# A minibinder against a MarR family transcriptional regulator

The binder covers a mostly helical surface of a MarR family winged helix-turn-helix transcriptional regulator from Eubacteriales. This surface is rich in methionine, leucine and phenylalanine, with charged and polar side chains set among them.

Target sequence: MEQIGRELFRSMMGLMQSLKDFSSAGPVTKSTMLLLFVIHQEAEQNVRENGIEGVTSSHLSSTMEVTKPAVSKAVSCLEERGFVERVNDELDRRRVYIRLTPEGERILEEARRSMLARIDRIVQKLGEQEAQEFIRLSRSFSQICQQMQESANIY

Starting binder, 76 residues: PPFSFAYFDYQSIKFLRSLIREFAEEDGDDDDDDIREVIELARSEDEVNYILDVGDDDDFDDVFDRLYNGLQRLID

Here is the predicted structure of the unmutated complex.
């Protein structure tokens, strides 16, 4: 029983490393891609919640659990490269929103397309039946983990 | 679908850091300098901020590899 648990853990760690190695190489660094992705996701969420396309640096700092100076420096670099822009709030000029430029969106979309094509290739090599089994087992594992977390939080 | 390999790797780094912090508390003292460096990497807020050093080169993969290998030594 304990040996199976250790083997499962090691298998999951090995999968994590394989995906990291598989995801390397692109037109921009992973740090750049990460920040573009997070800005995009949070800006879209803000549209749904508040009708404003954009995210503040304070929100980014909180979401990514990094300092505001680090976020500000990274955003400024992306702005100089033409990937993001700062836009003042129409109702409160002291508030600044960050969002992707069309070039930033293009880079993110190309990465998305490339990622999906590479995943489709994995499915072709693995086989659809095996891929469906992997999906089922992964969902089952995640559901068990979530149920255990919810039980701990009730107390 | 809201997925990105860069975001996945970022979440993996956060997960690895969390596990190393827990294992370090259980094992306590460790004389291995390499292990001590990994534990410090898992605990340092400054080390996390460098994954946002957006430029021509970053340390993203190096951070992952150090944490991953360090965790393996801790659980072995």
């Amino acid at each position: 029983m304990e040996q199976i648990g250790r083997e499962l853990f090691r298998s999951m760690m090995g999968l994590m490393q394989s995906l990291k190695d598989f995801s390397s190489a692109g037109p921009v660094t992973k740090s750049t891609m990460l920040l573009l992705f997070v800005i995009h996701q949070e800006a879209e969420q803000n549209v749904r919640e508040n009708g404003i396309e954009g995210v503040t640096s304070s929100h980014l700092s909180s979401t990514m659990e990094v300092t505001k100076p680090a976020v500000s420096k990274a955003v400024s670099c992306l702005e100089e490269r033409g990937f993001v822009e700062r836009v003042n709030d129409e109702l409160d000029r002291r508030r600044v929103y960050i969002r992707l430029t069309p070039e930033g969106e293009r880079i993110l979309e190309e990465a998305r397309r490339s990622m999906l094509a590479r995943i489709d290739r994995i499915v072709q090599k693995l086989g659809e039946q095996e891929a469906q089994e992997f999906i089922r087992l992964s969902r089952s594992f995640s559901q068990i983990c979530q149920q255990m977390q919810e039980s701990a939080n009730i107390y | 679908p809201p997925f990105s390999f860069a975001y996945f790797d970022y979440q993996s780094i956060k997960f690895l850091r969390s596990l190393i912090r827990e294992f370090a508390e259980e094992d306590g003292d460790d004389d291995d300098d390499d292990i001590r460096e990994v534990i410090e990497l898992a605990r340092s807020e400054d080390e996390v901020n460098y994954i946002l050093d957006v430029g021509d080169d970053d340390d993203f993969d190096d951070v992952f590899d150090r944490l991953y290998n360090g965790l393996q030594r801790l659980i072995d």

At the start, the binder's N-terminal loop and helix 1 lie against target residues including Met16, Leu34, Phe37 and Met115. Helix 3 meets the target around Ser31, Met64 and Val66, while helix 4 runs past its Lys30, Lys20 and Met13. All structures and binding changes described here are computed predictions, unconfirmed by experiment. Each variant is made from the best design so far.

## A6V + Y7L + Y10F

Carrying A6V + Y7L + Y10F, the binder is predicted to bind far worse than the starting design. The original helix 1 residues all touch target Leu34, and binder Tyr10 hydrogen-bonds to the backbone of target Met64. The variant cannot be placed reliably, and no single swap can be blamed. The starting design stays.

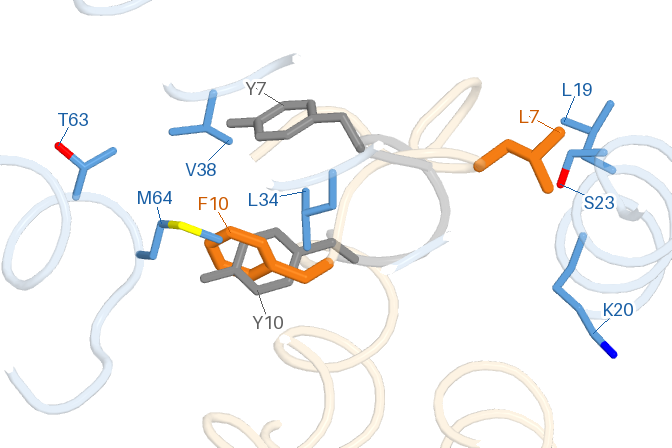
Y7L and Y10F laid onto the earlier pose near target Leu34, Val38 and Met64, with old side chains gray, new ones orange and target residues blue. Only one of the repeated predictions is pictured each time, with dashes for its possible hydrogen bonds; the text counts only contacts that most of the models share.

## N49D

The predicted affinity with N49D shows no real departure from the starting design. Like asparagine, aspartate at this helix 3 position touches target Ala70 and hydrogen-bonds to the backbone of target Thr67. An added bond to the Thr67 side chain brings no evident benefit, and the swap is not kept.

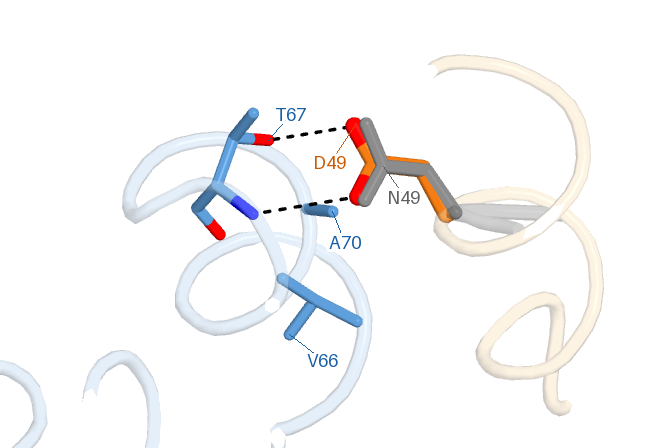
N49D beside target Val66, Thr67 and Ala70.

## D53L

In terms of predicted binding, D53L is an improvement over the starting design. Asp53, on binder helix 3, only grazes target Ser31, whereas leucine nestles among target Leu35, Met64, Ala70 and Ala74. Covering this nonpolar patch probably explains the gain. Other contacts shift too: binder Asn49 now hydrogen-bonds to the backbone of target Glu65, and the backbones of binder Leu52 and Gly55 bond to target Ser31. D53L is carried forward.

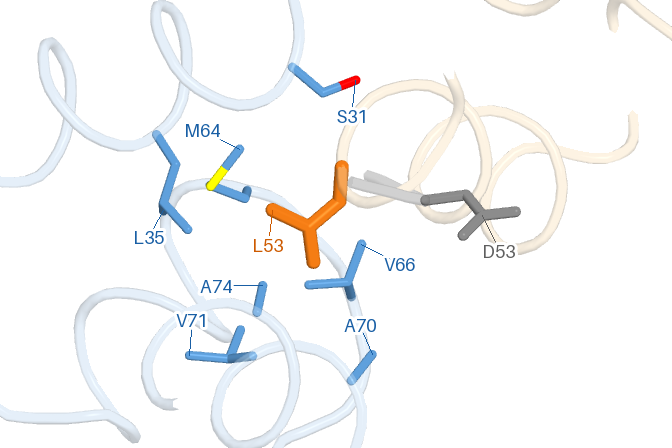
D53L, with the old binder laid onto the new pose, among target Leu35, Met64, Ala70 and Ala74.

## D9E

With D9E, the binder is predicted to bind better than the best design so far. Both acids, on helix 1, lie against target Lys20 and form a salt bridge with target Lys30, but glutamate lacks the hydrogen bond to target Ser23. Its extra length may allow a more relaxed ion pair, though the contacts alone do not explain the gain. D9E is kept.

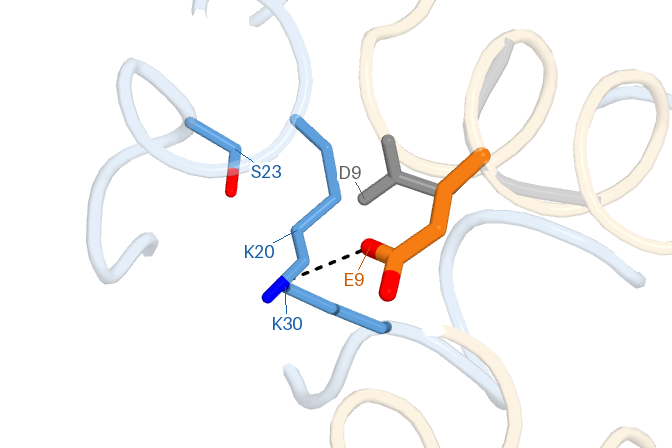
D9E with target Lys20, Ser23 and Lys30.

## N49L

Predicted affinity with N49L declines from that of the best design so far. Binder Asn49 touches target Glu65 and hydrogen-bonds to its backbone. A leucine side chain cannot make that bond and rests against target Val66 instead, apparently a poor exchange. Asparagine stays.

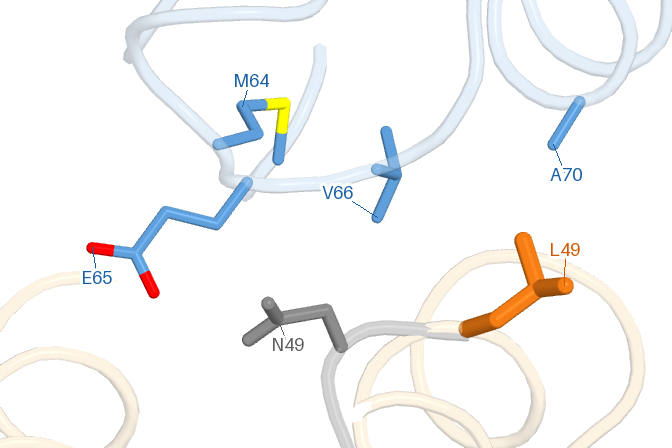
N49L near target Met64, Glu65 and Val66.

## F8Y + E9G + D57H

For modelled binding, F8Y + E9G + D57H is a large step backward from the best design so far. Beforehand, binder Phe8 touches target Met16 and Leu19, while binder Glu9 and Asp57 engage the charge and backbone of target Lys30, respectively. Replacing two partners of that lysine could be costly, but the variant has no trustworthy pose to confirm this. All three swaps are dropped.

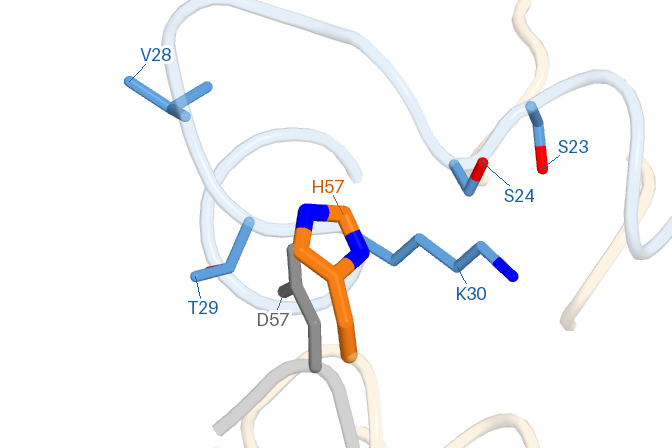
D57H near target Ser23, Thr29 and Lys30.

## D57L

Carrying D57L, the binder is predicted to be greatly impaired relative to the best design so far. Asp57, on binder helix 4, sits against target Lys30 and hydrogen-bonds to its backbone, whereas leucine finds no lasting contact. The bond from binder Gly55 to target Ser31 also disappears, suggesting that the aspartate holds this stretch in place. It is retained.

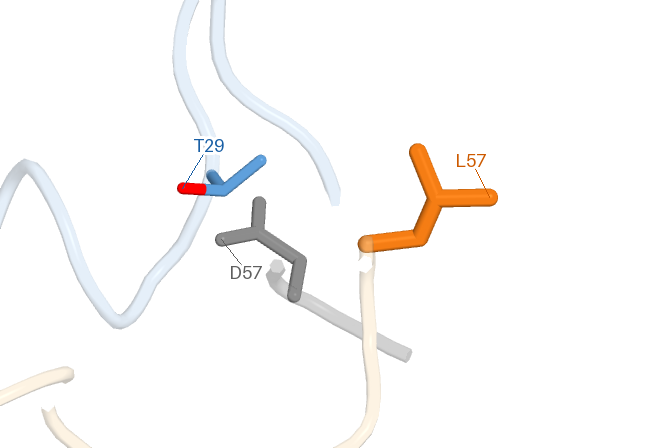
D57L, with the old binder laid onto the new pose, beside target Thr29.

## Y68H

Computed affinity with Y68H stays about level with the best design so far. On helix 4, histidine preserves tyrosine's contact with target Met13 and the hydrogen bond to its backbone, but no longer reaches target Gln17. That last contact seems dispensable. The swap is not adopted.

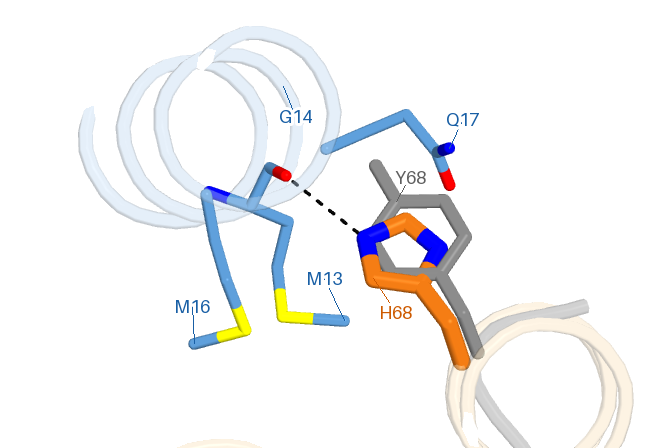
Y68H alongside target Met13 and Gln17.

## F3Y + S12R + D61E

In predicted binding, F3Y + S12R + D61E falls far behind the best design so far. Before the swaps, binder Phe3 touches target Met115, binder Ser12 touches target Met16, and binder Asp61 pairs with target Lys30. A bulky arginine might crowd Met16, but with three changes and no dependable pose, the cause remains open. None is kept.

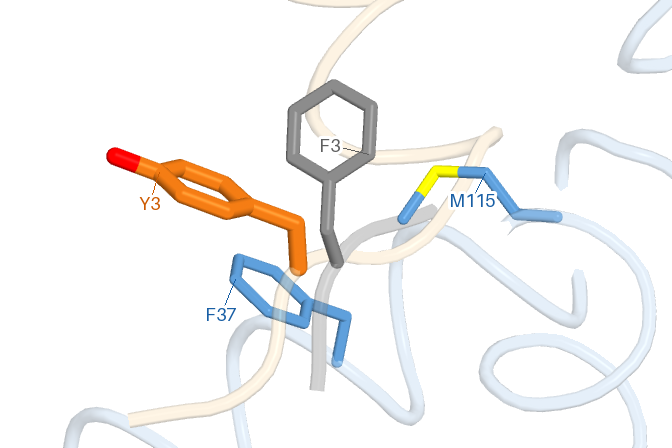
F3Y near target Phe37 and Met115.

## F5H

With F5H, the binder is essentially unchanged in predicted binding from the best design so far. Phe5, on binder helix 1, contacts target Phe22, Ser23 and Met115; histidine keeps only Ser23. Contacts regained from binder Ser4 to target Phe37 and from binder Ala6 to target Leu34 may compensate. Phenylalanine stays.

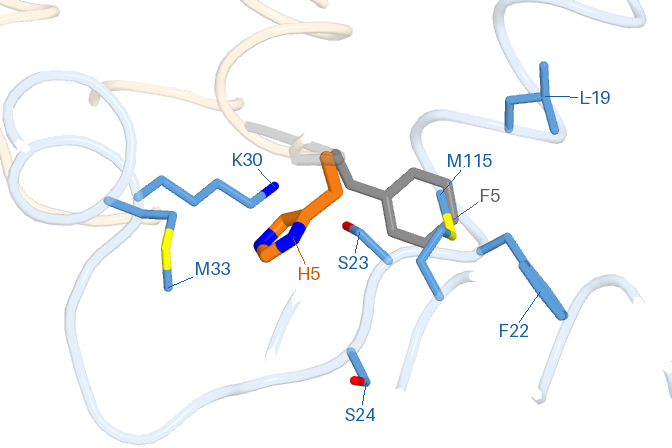
F5H near target Phe22, Ser23 and Met115.

## A6R

Predicted affinity with A6R drops steeply from the best design so far. The small Ala6 of binder helix 1 fits against target Lys30 and Met33, and the arginine variant yields no reliable pose. Arginine probably lacks room here and would bring positive charge close to the lysine. The swap is discarded.

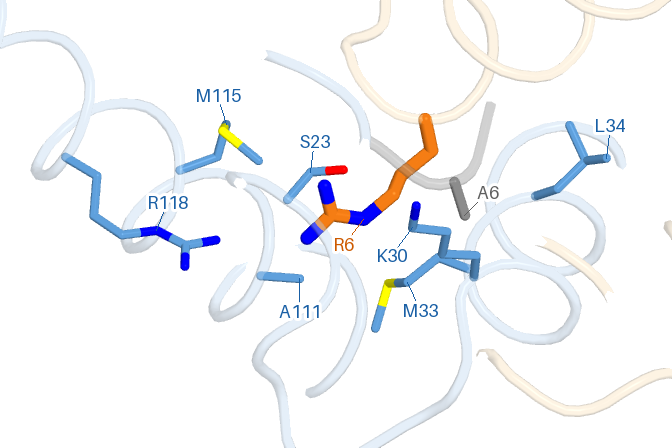
A6R among target Lys30, Met33, Leu34 and Met115.

## F3P

In terms of computed binding, F3P is neither a gain nor a loss against the best design so far. In the binder's N-terminal loop, phenylalanine touches target Met115, while proline touches target Phe37. One nonpolar contact appears to stand in for another. The swap is not carried forward.

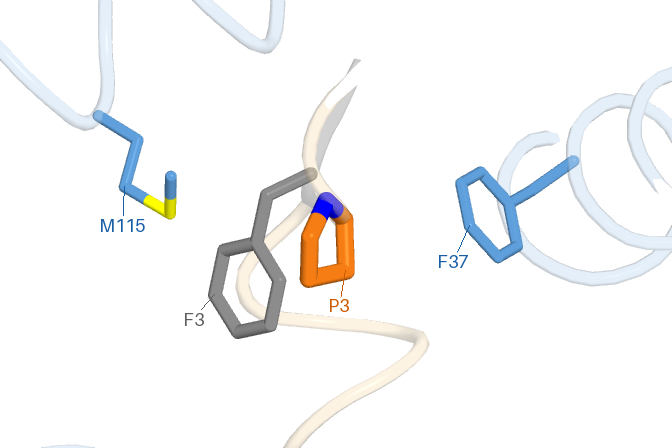
F3P with target Phe37 and Met115.

## P2D + F3P + Y68S

Carrying P2D + F3P + Y68S, the binder is expected to bind less well than the best design so far. Binder position 2 trades contact with target His40 for a salt bridge to target Arg112, and binder Pro3 again meets target Phe37. Binder Ser68 scarcely reaches target Met13 and Gln17 and loses tyrosine's hydrogen bond. That loss is a plausible cause, although Y68S is not tested alone. The set is dropped.

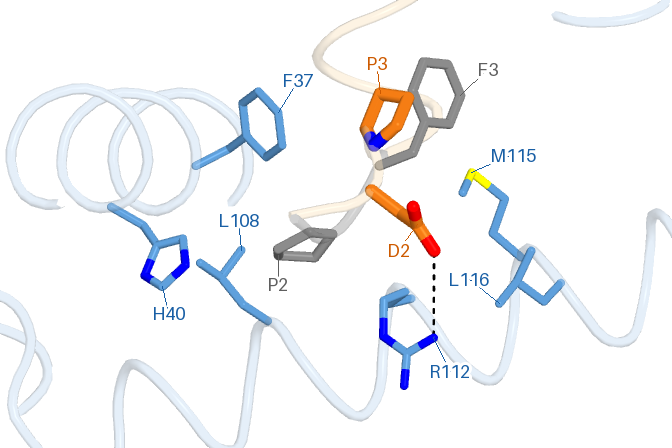
P2D and F3P near target Phe37, His40, Arg112 and Met115.

## Y10I

Modelled affinity with Y10I declines sharply from the best design so far. Both side chains reach target Leu34 from helix 1, so the direct contact does not explain the loss. Other contacts rearrange, with binder Ala6 leaving target Met33 and binder Phe60 leaving target Ser31. Replacing a flat ring with a branched side chain may alter how the helices sit. Tyrosine stays.

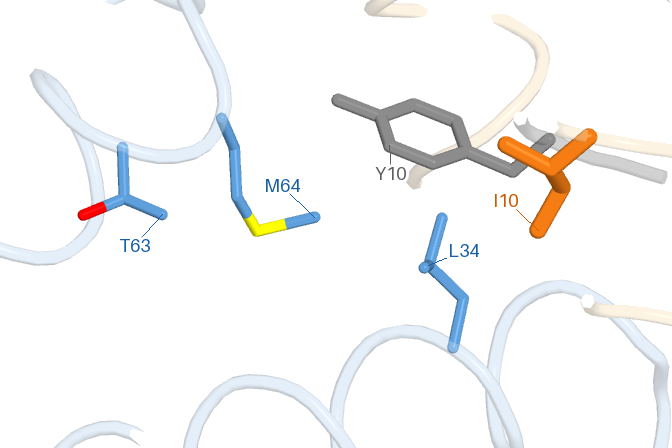
Y10I beside target Leu34, Thr63 and Met64.

## L53W

For predicted binding, L53W is a step backward from the best design so far. Tryptophan retains leucine's contacts with target Leu35 and Met64 and adds target Leu34, Val38 and Val66, but gives up Ala70 and Ala74. The large ring may be unable to settle against these two target alanines as leucine does. Leucine is retained.

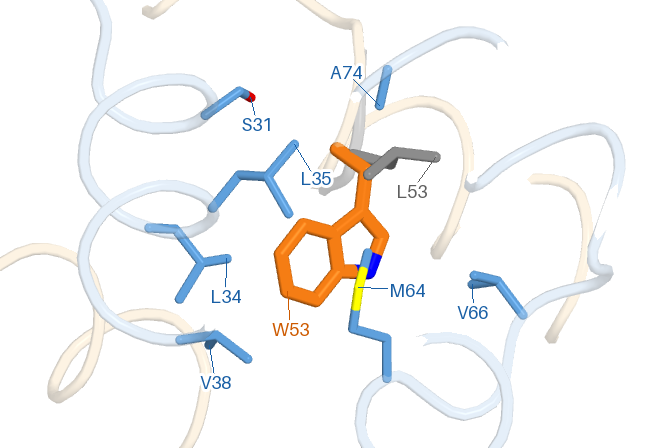
L53W among target Leu34, Leu35, Val38, Met64, Val66 and Ala74.

## S4N + D27K + I51V

With S4N + D27K + I51V, the binder is improved in predicted binding over the best design so far. In its N-terminal loop, Ser4 only brushes target Met33 and Phe37, whereas asparagine lies against Phe37. Binder position 27 has no stable target contact before or after, and position 51 still just skims target Ser31. Binder Pro2 gains contact with target Gln41, and binder Ala6 with target Leu34. A better seated N-terminus may be responsible, but the swaps cannot be credited separately. All three are kept.

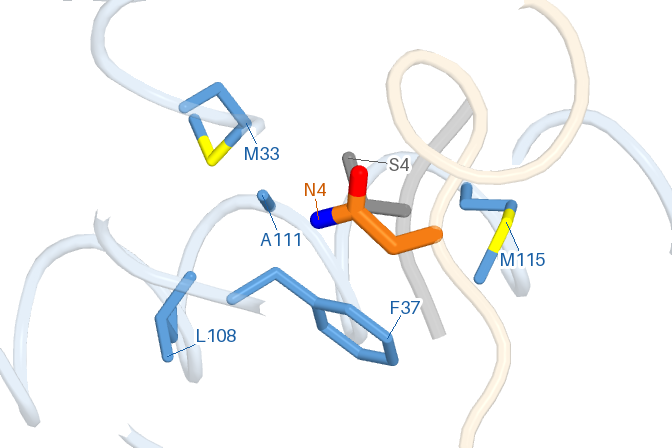
S4N near target Met33, Phe37 and Met115.

## N49D on the updated binder

Predicted affinity with N49D declines from the best design so far. Aspartate touches target Val66 but loses asparagine's hydrogen bond to the backbone of target Glu65. In the starting design, where this swap is neutral, either residue can bond to the backbone of target Thr67. The newer arrangement probably needs a hydrogen-bond donor, which asparagine's side chain offers and those of aspartate and leucine do not. Asparagine stays.

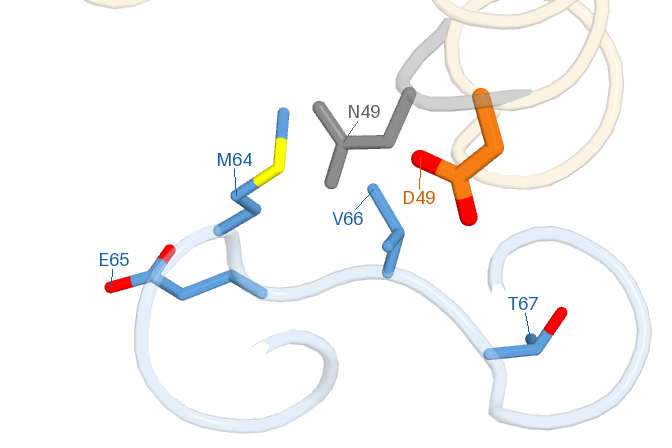
N49D beside target Glu65, Val66 and Thr67.

## The design with S4N + D9E + D27K + I51V + D53L

The best design overall carries these five swaps and is predicted to bind far better than the start, with a confidently modelled interface.

Final sequence: PPFNFAYFEYQSIKFLRSLIREFAEEKGDDDDDDIREVIELARSEDEVNYVLLVGDDDDFDDVFDRLYNGLQRLID

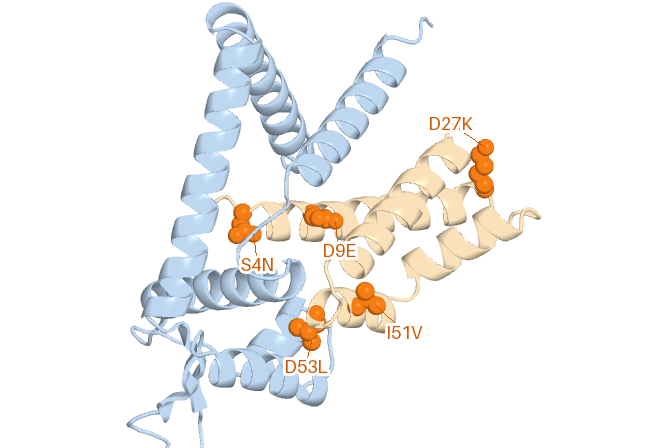
The final complex, with the target pale blue, the binder pale orange and the side chains changed from the start as orange spheres.

## What this target wants from a binder

The predictions favor a medium-sized nonpolar side chain at binder position 53, facing target Leu35, Met64, Ala70 and Ala74. Leucine does better there than either aspartate or tryptophan. Around target Lys30, they favor glutamate at binder position 9 for a salt bridge and aspartate at 57 for a hydrogen bond to the backbone. Near target Leu34, they favor a small alanine at binder position 6 and tyrosine at 10. Once binder Leu53 is present, asparagine at 49 suits the backbone of target Glu65.

There is more freedom at binder positions 3, 5 and 68, where proline, histidine and histidine, respectively, each leave predicted binding about the same. The binder's Asn4, Lys27 and Val51 are supported only as a group. The predictions argue against a long, positive side chain at 6, isoleucine at 10, and leucine in place of the hydrogen-bonding residues at 49 and 57. They also suggest rechecking a neutral swap such as N49D whenever nearby contacts change.